Researcher: Which surface of the target does this nanobody cover?

Modeller: A strand and the neighbouring helix of a Bet v I/Major latex protein domain-containing protein from Brassiceae. The structures are computed rather than measured, so every binding effect is a prediction.

Researcher: The target sequence is MVRATMQSSMVGEIETTIEIKAPAQKYYHMLTGKPKDLPKASPENLQRCDVLEGEPGNVGRIIFWNYVTDGQPKVMEERIEALEPKKNLMVSRVIGGDLMKEFKNFFLTIQATPKQRGPGSFVKCQLKYEKIDKKVADPEDILVLFVNASRDMDEMLSSEF

The starting nanobody, numbered sequentially, is QVQLQESGGGLVQPGGSLRLSCAASGFLYKGFKMSWVRQAPGEGREWVSDIEADSGETFYADSVKGRFTIARDNVKNTLYLLMDSLKSDDTAVYYCARVLEIKRNGTPVSVFHWGQGTQVTVSS

Binder Glu101 and Asn105, in CDR3, hydrogen-bond to target Thr16 and Glu13 respectively. Would E101N/N105L be an upgrade?

Modeller: No, a predicted downgrade, so the start remains the incumbent, our best so far. Both positions keep their backbone bonds. Leu105 rests against Glu13 but loses asparagine's additional hydrogen bond, which may matter.

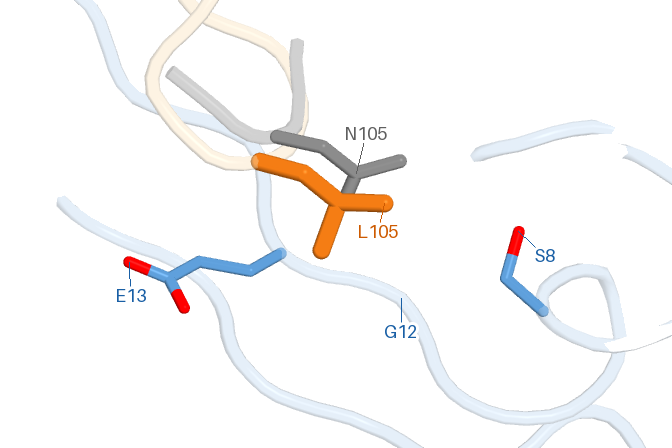
N105L beside target Gly12 and Glu13, with the old side chain gray, the new orange and target residues blue. These views use one predicted model apiece and draw its polar contacts as dashes; the description keeps to bonds found in a majority of the models.

Researcher: Binder Arg104 touches target Ile14 and forms salt bridges with Asp138 and Glu140, which binder Val111 also touches in Glu140's case. Is R104S/V111E predicted to bind more strongly?

Modeller: No, far more weakly, with no reliable placement. Removing a positive charge and adding a negative one probably suits this acidic patch poorly.

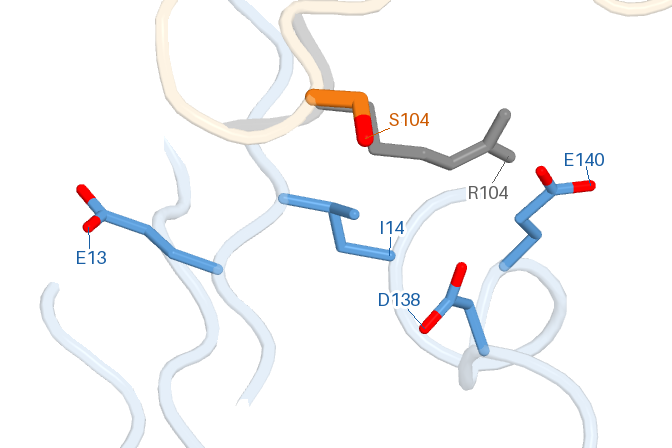
R104S with target Ile14, Asp138 and Glu140.

Researcher: Binder Gly31, in CDR1, and Glu101 make backbone hydrogen bonds to target Arg151 and Thr16 respectively. Would you keep G31H/E101D or drop it?

Modeller: Keep it as the new incumbent; predicted binding improves greatly. Both bonds survive, while His31 also lies against target Asn148 and Arg151 and hydrogen-bonds to Asp152. The ring plausibly fills space that glycine leaves empty, though Asp101 may contribute.

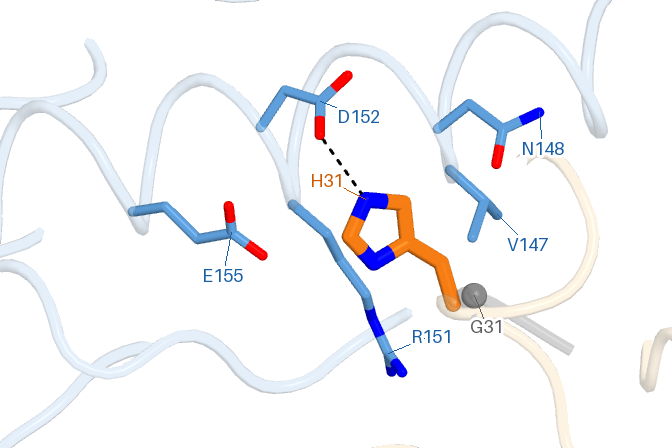
G31H with target Asn148, Arg151 and Asp152.

Researcher: In this incumbent, CDR1's Leu28 joins His31 against target Asn148. True or false: L28T/H31M would outperform it.

Modeller: False, it is expected to underperform badly. Its position on the target is uncertain; losing histidine's hydrogen bonding and leucine's bulk could both hurt.

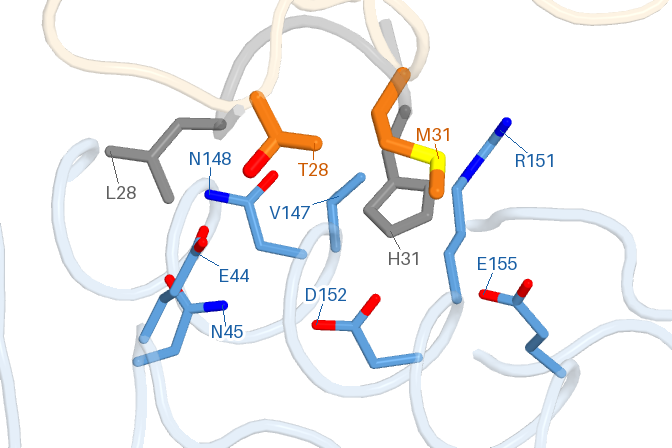
L28T/H31M with target Asn148, Arg151 and Asp152.

Researcher: Binder Phe32 covers target Val144, Val147 and Asn148, and binder Arg98 meets Val144. Is F32S/R98L favourable or unfavourable?

Modeller: Strongly unfavourable, as modelled. Ser32 only grazes Asn148, and Leu98 hardly reaches Val144. The shorter side chains probably leave the helix's hydrophobic face uncovered.

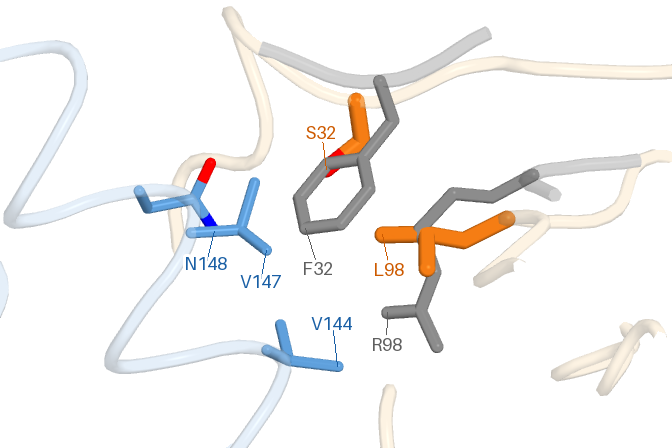
F32S/R98L with target Val144, Val147 and Asn148.

Researcher: While Phe32 covers that helix, binder Ile102 contacts target Ile14 and Leu143. Suppose someone swaps in F32M/I102N. An upgrade?

Modeller: No, a large predicted downgrade, without a dependable binding arrangement. Polar asparagine seems ill suited to those hydrophobic neighbours, and methionine lacks phenylalanine's flat ring.

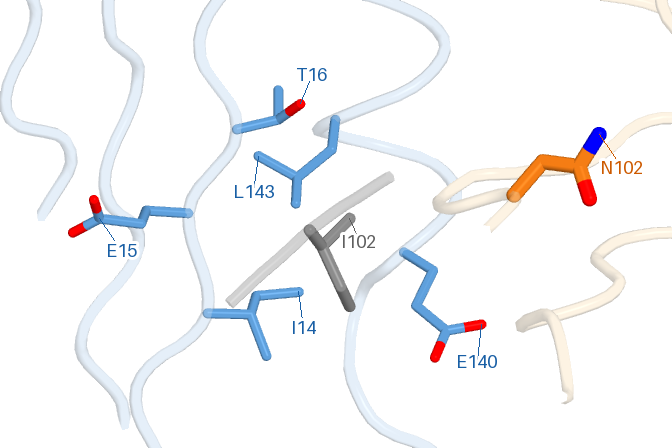
I102N, laid onto the earlier design's pose, with target Ile14 and Leu143.

Researcher: CDR2's Asp54 forms a salt bridge with target Arg151, and Ile102 has those hydrophobic contacts. Is D54R/I102Y predicted to bind more strongly?

Modeller: No, it appears weaker. Arg54 pairs with target Asp154 and Glu155 but presses against positive Arg151. Tyr102 adds contact with target Thr16 and a hydrogen bond to Glu140, while binder Lys103 loses its packing against target Glu15. Repulsion and that loss may outweigh the gains.

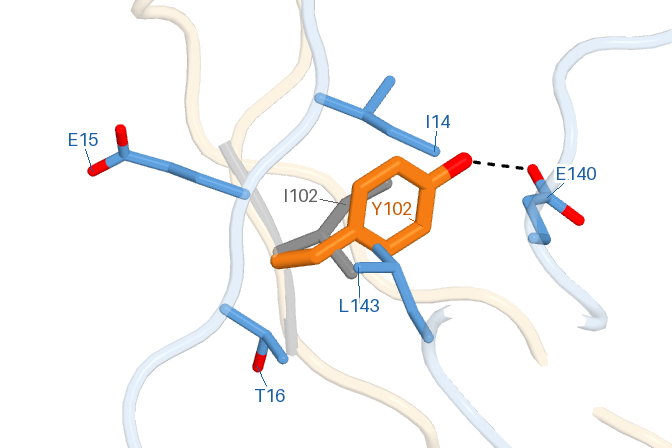
I102Y with target Ile14, Thr16, Glu140 and Leu143.

Researcher: Binder His31 bonds to target Asp152, and binder Asn105 to target Glu13's backbone. Keep or drop H31E/N105G?

Modeller: Drop it; predicted binding suffers greatly. The nanobody sits differently, and neither position holds a lasting contact. Glutamate may be repelled by Asp152, while glycine may loosen CDR3.

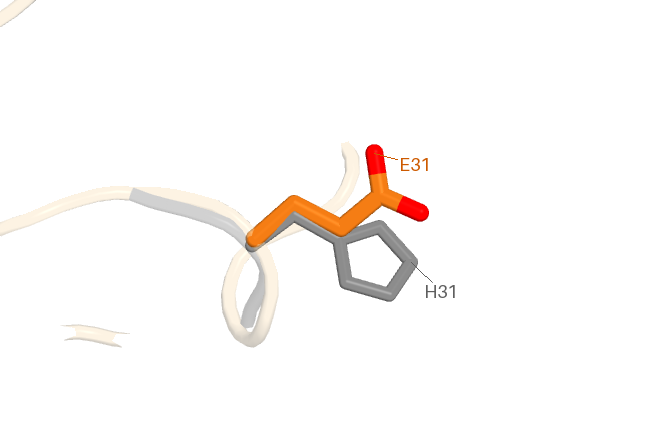
H31E, with the old binder laid onto the new pose and no target residue close enough to draw.

Researcher: Binder Asp54 still pairs with target Arg151, and binder Ile102 touches target Ile14 and Leu143. True or false: D54L/I102L would beat the incumbent.

Modeller: True, it is predicted to, and it takes over. Leu54 settles against target Glu19, Ile20 and Lys21, while Leu102 retains only Leu143. The new packing may be worth more than the salt bridge, though this round doesn't separate the mutations.

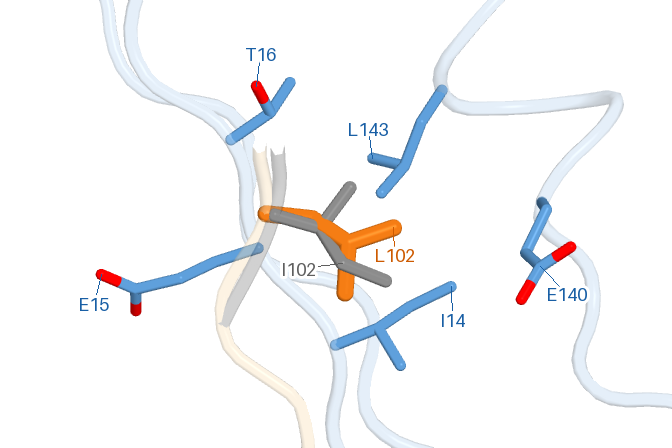
I102L with target Ile14 and Leu143.

Researcher: In CDR1, Tyr29 has no consistent target contact, and Lys30 forms a salt bridge with target Glu155. Is Y29I/K30R favourable or unfavourable?

Modeller: Favourable in the predictions, making it the incumbent. Arg30 keeps the bridge and Ile29 still has no steady partner, so the contacts don't explain the gain.

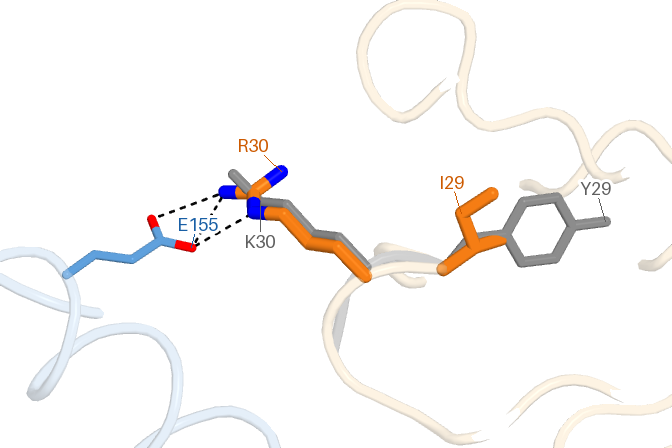
Y29I/K30R with target Glu155.

Researcher: Binder His31 now hydrogen-bonds to target Asn148 and Asp152, while CDR2's Ala53 just brushes target Arg151. Would H31Q/A53Q be an upgrade?

Modeller: No, a steep computed downgrade. Gln31 touches Arg151 without histidine's hydrogen bonds, and Gln53 still only brushes it. Binder Leu54 trades target Lys21 for Arg151, and binder Leu100 leaves target Thr16. The lost bonds are a plausible cause.

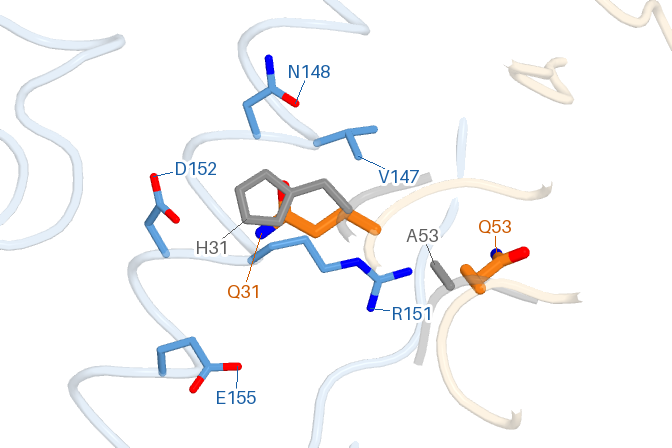
H31Q/A53Q with target Asn148, Arg151 and Asp152.

Researcher: With His31 on the helix and binder Arg104 bridging target Asp138 and Glu140, is H31Q/R104N predicted to bind more strongly?

Modeller: No, much more weakly. Gln31 touches target Arg151 and here bonds to Asp152, but misses Asn148. Asn104 keeps target Ile14 and hydrogen-bonds to Asp138, without salt bridges. Losing the ring and losing the charge may both count.

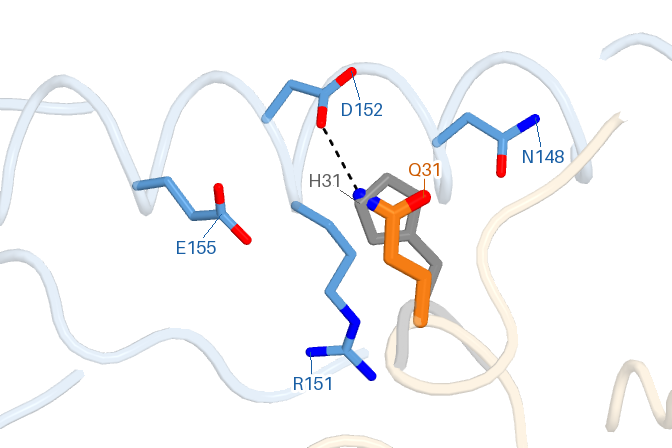
H31Q with target Asn148, Arg151 and Asp152.

Researcher: Binder His31 and Phe32 both lean on target Asn148, with Phe32 also covering Val144 and Val147. Keep or drop H31K/F32L?

Modeller: Drop it; modelled binding falls sharply. Lys31 forms a salt bridge with target Asp152, but Leu32 reaches only Val147, and binder Leu54 leaves its patch for target Arg151. A charge pair apparently cannot replace the rings' packing.

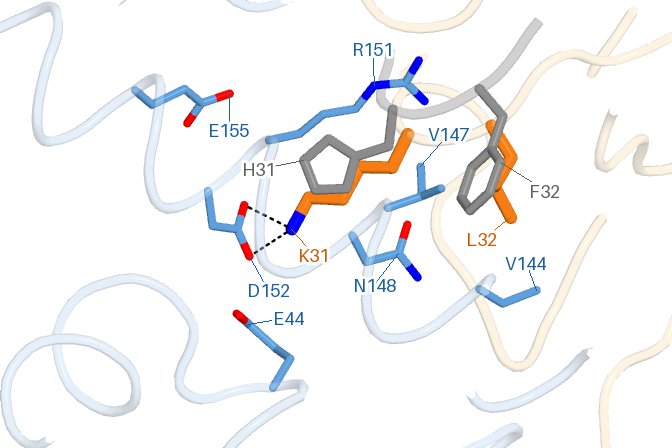
H31K/F32L with target Val144, Val147, Asn148 and Asp152.

Researcher: Phe32 covers those valines, and binder Asp101 makes a backbone bond to target Thr16. True or false: F32S/D101S would outperform the incumbent.

Modeller: False, it is expected to fall far short. Ser101 preserves the bond, but Ser32 merely skims target Asn148. Binder His31 loses its bond to Asn148, and binder Leu54 loses target Ile20 and Lys21. Phenylalanine may therefore help seat its neighbours.

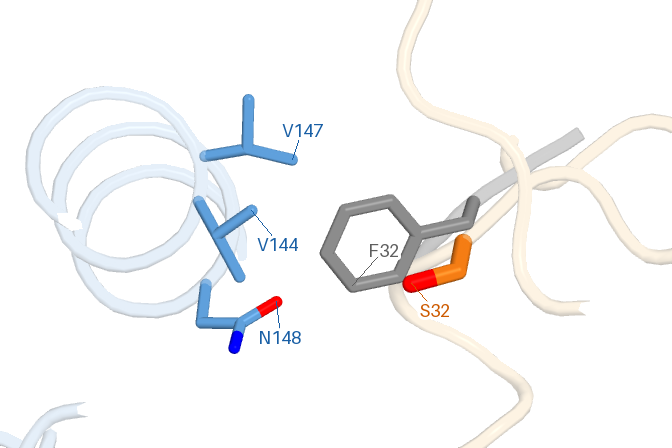
F32S with target Val144, Val147 and Asn148.

Researcher: Binder Leu54 lies against target Glu19, Ile20 and Lys21, with Phe32 on the helix. Is F32L/L54D favourable or unfavourable?

Modeller: Very unfavourable, by prediction. Leu32 again touches only target Val147. Asp54 regains the bridge to target Arg151 but sits near negative Asp154. Elsewhere, binder Gln1 and Val2 reach target Asp70, binder Arg30 pairs with target Asp152, and binder Leu100 leaves target Thr16. Reduced packing probably outweighs the additions.

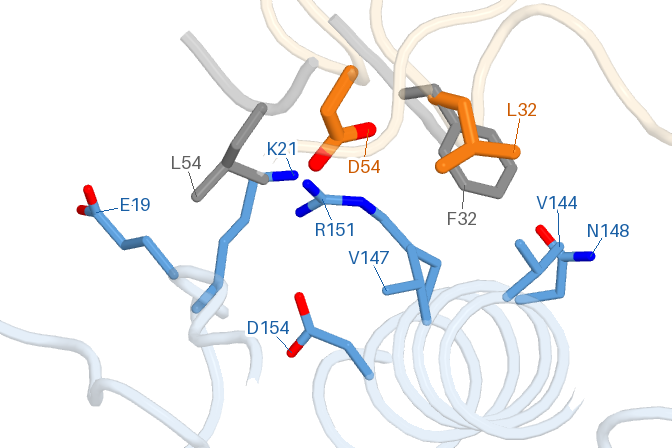
F32L/L54D with target Glu19, Lys21, Val147, Arg151 and Asp154.

Researcher: Which design ranks highest overall?

Modeller: The one carrying Y29I/K30R/G31H/D54L/E101D/I102L, predicted to bind far better than the start, with a confidently modelled interface: QVQLQESGGGLVQPGGSLRLSCAASGFLIRHFKMSWVRQAPGEGREWVSDIEALSGETFYADSVKGRFTIARDNVKNTLYLLMDSLKSDDTAVYYCARVLDLKRNGTPVSVFHWGQGTQVTVSS

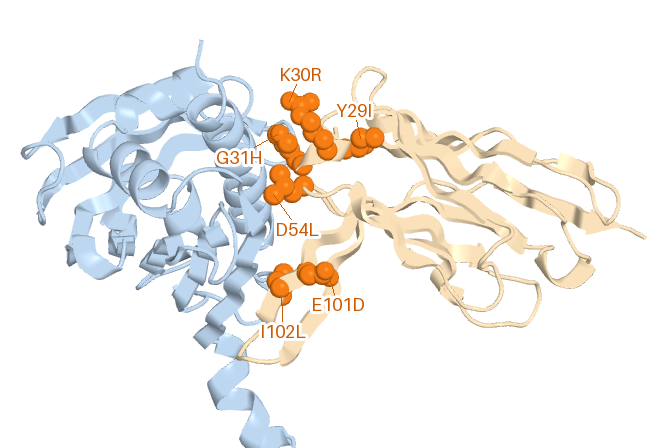
The final complex, target pale blue and binder pale orange, with side chains that differ from the start as orange spheres.

Researcher: What does this target want from a binder?

Modeller: Mutations come in pairs here, so individual roles are inferred. On the helix, the predictions favour rings: binder His31 hydrogen-bonding to target Asn148 and Asp152, and binder Phe32 covering target Val144 and Val147. They favour positive charge near acids, with binder Arg30 at target Glu155 and binder Arg104 at target Asp138 and Glu140. Leucines suit binder positions 54 and 102, against target Ile20 and Leu143 respectively, while CDR3's backbone bonds along the target strand at Glu13, Glu15 and Thr16.

The predictions argue against replacing the binder's His31, shrinking Phe32, removing Arg104's charge, putting a small polar residue at 102, or bringing like charges together across the interface.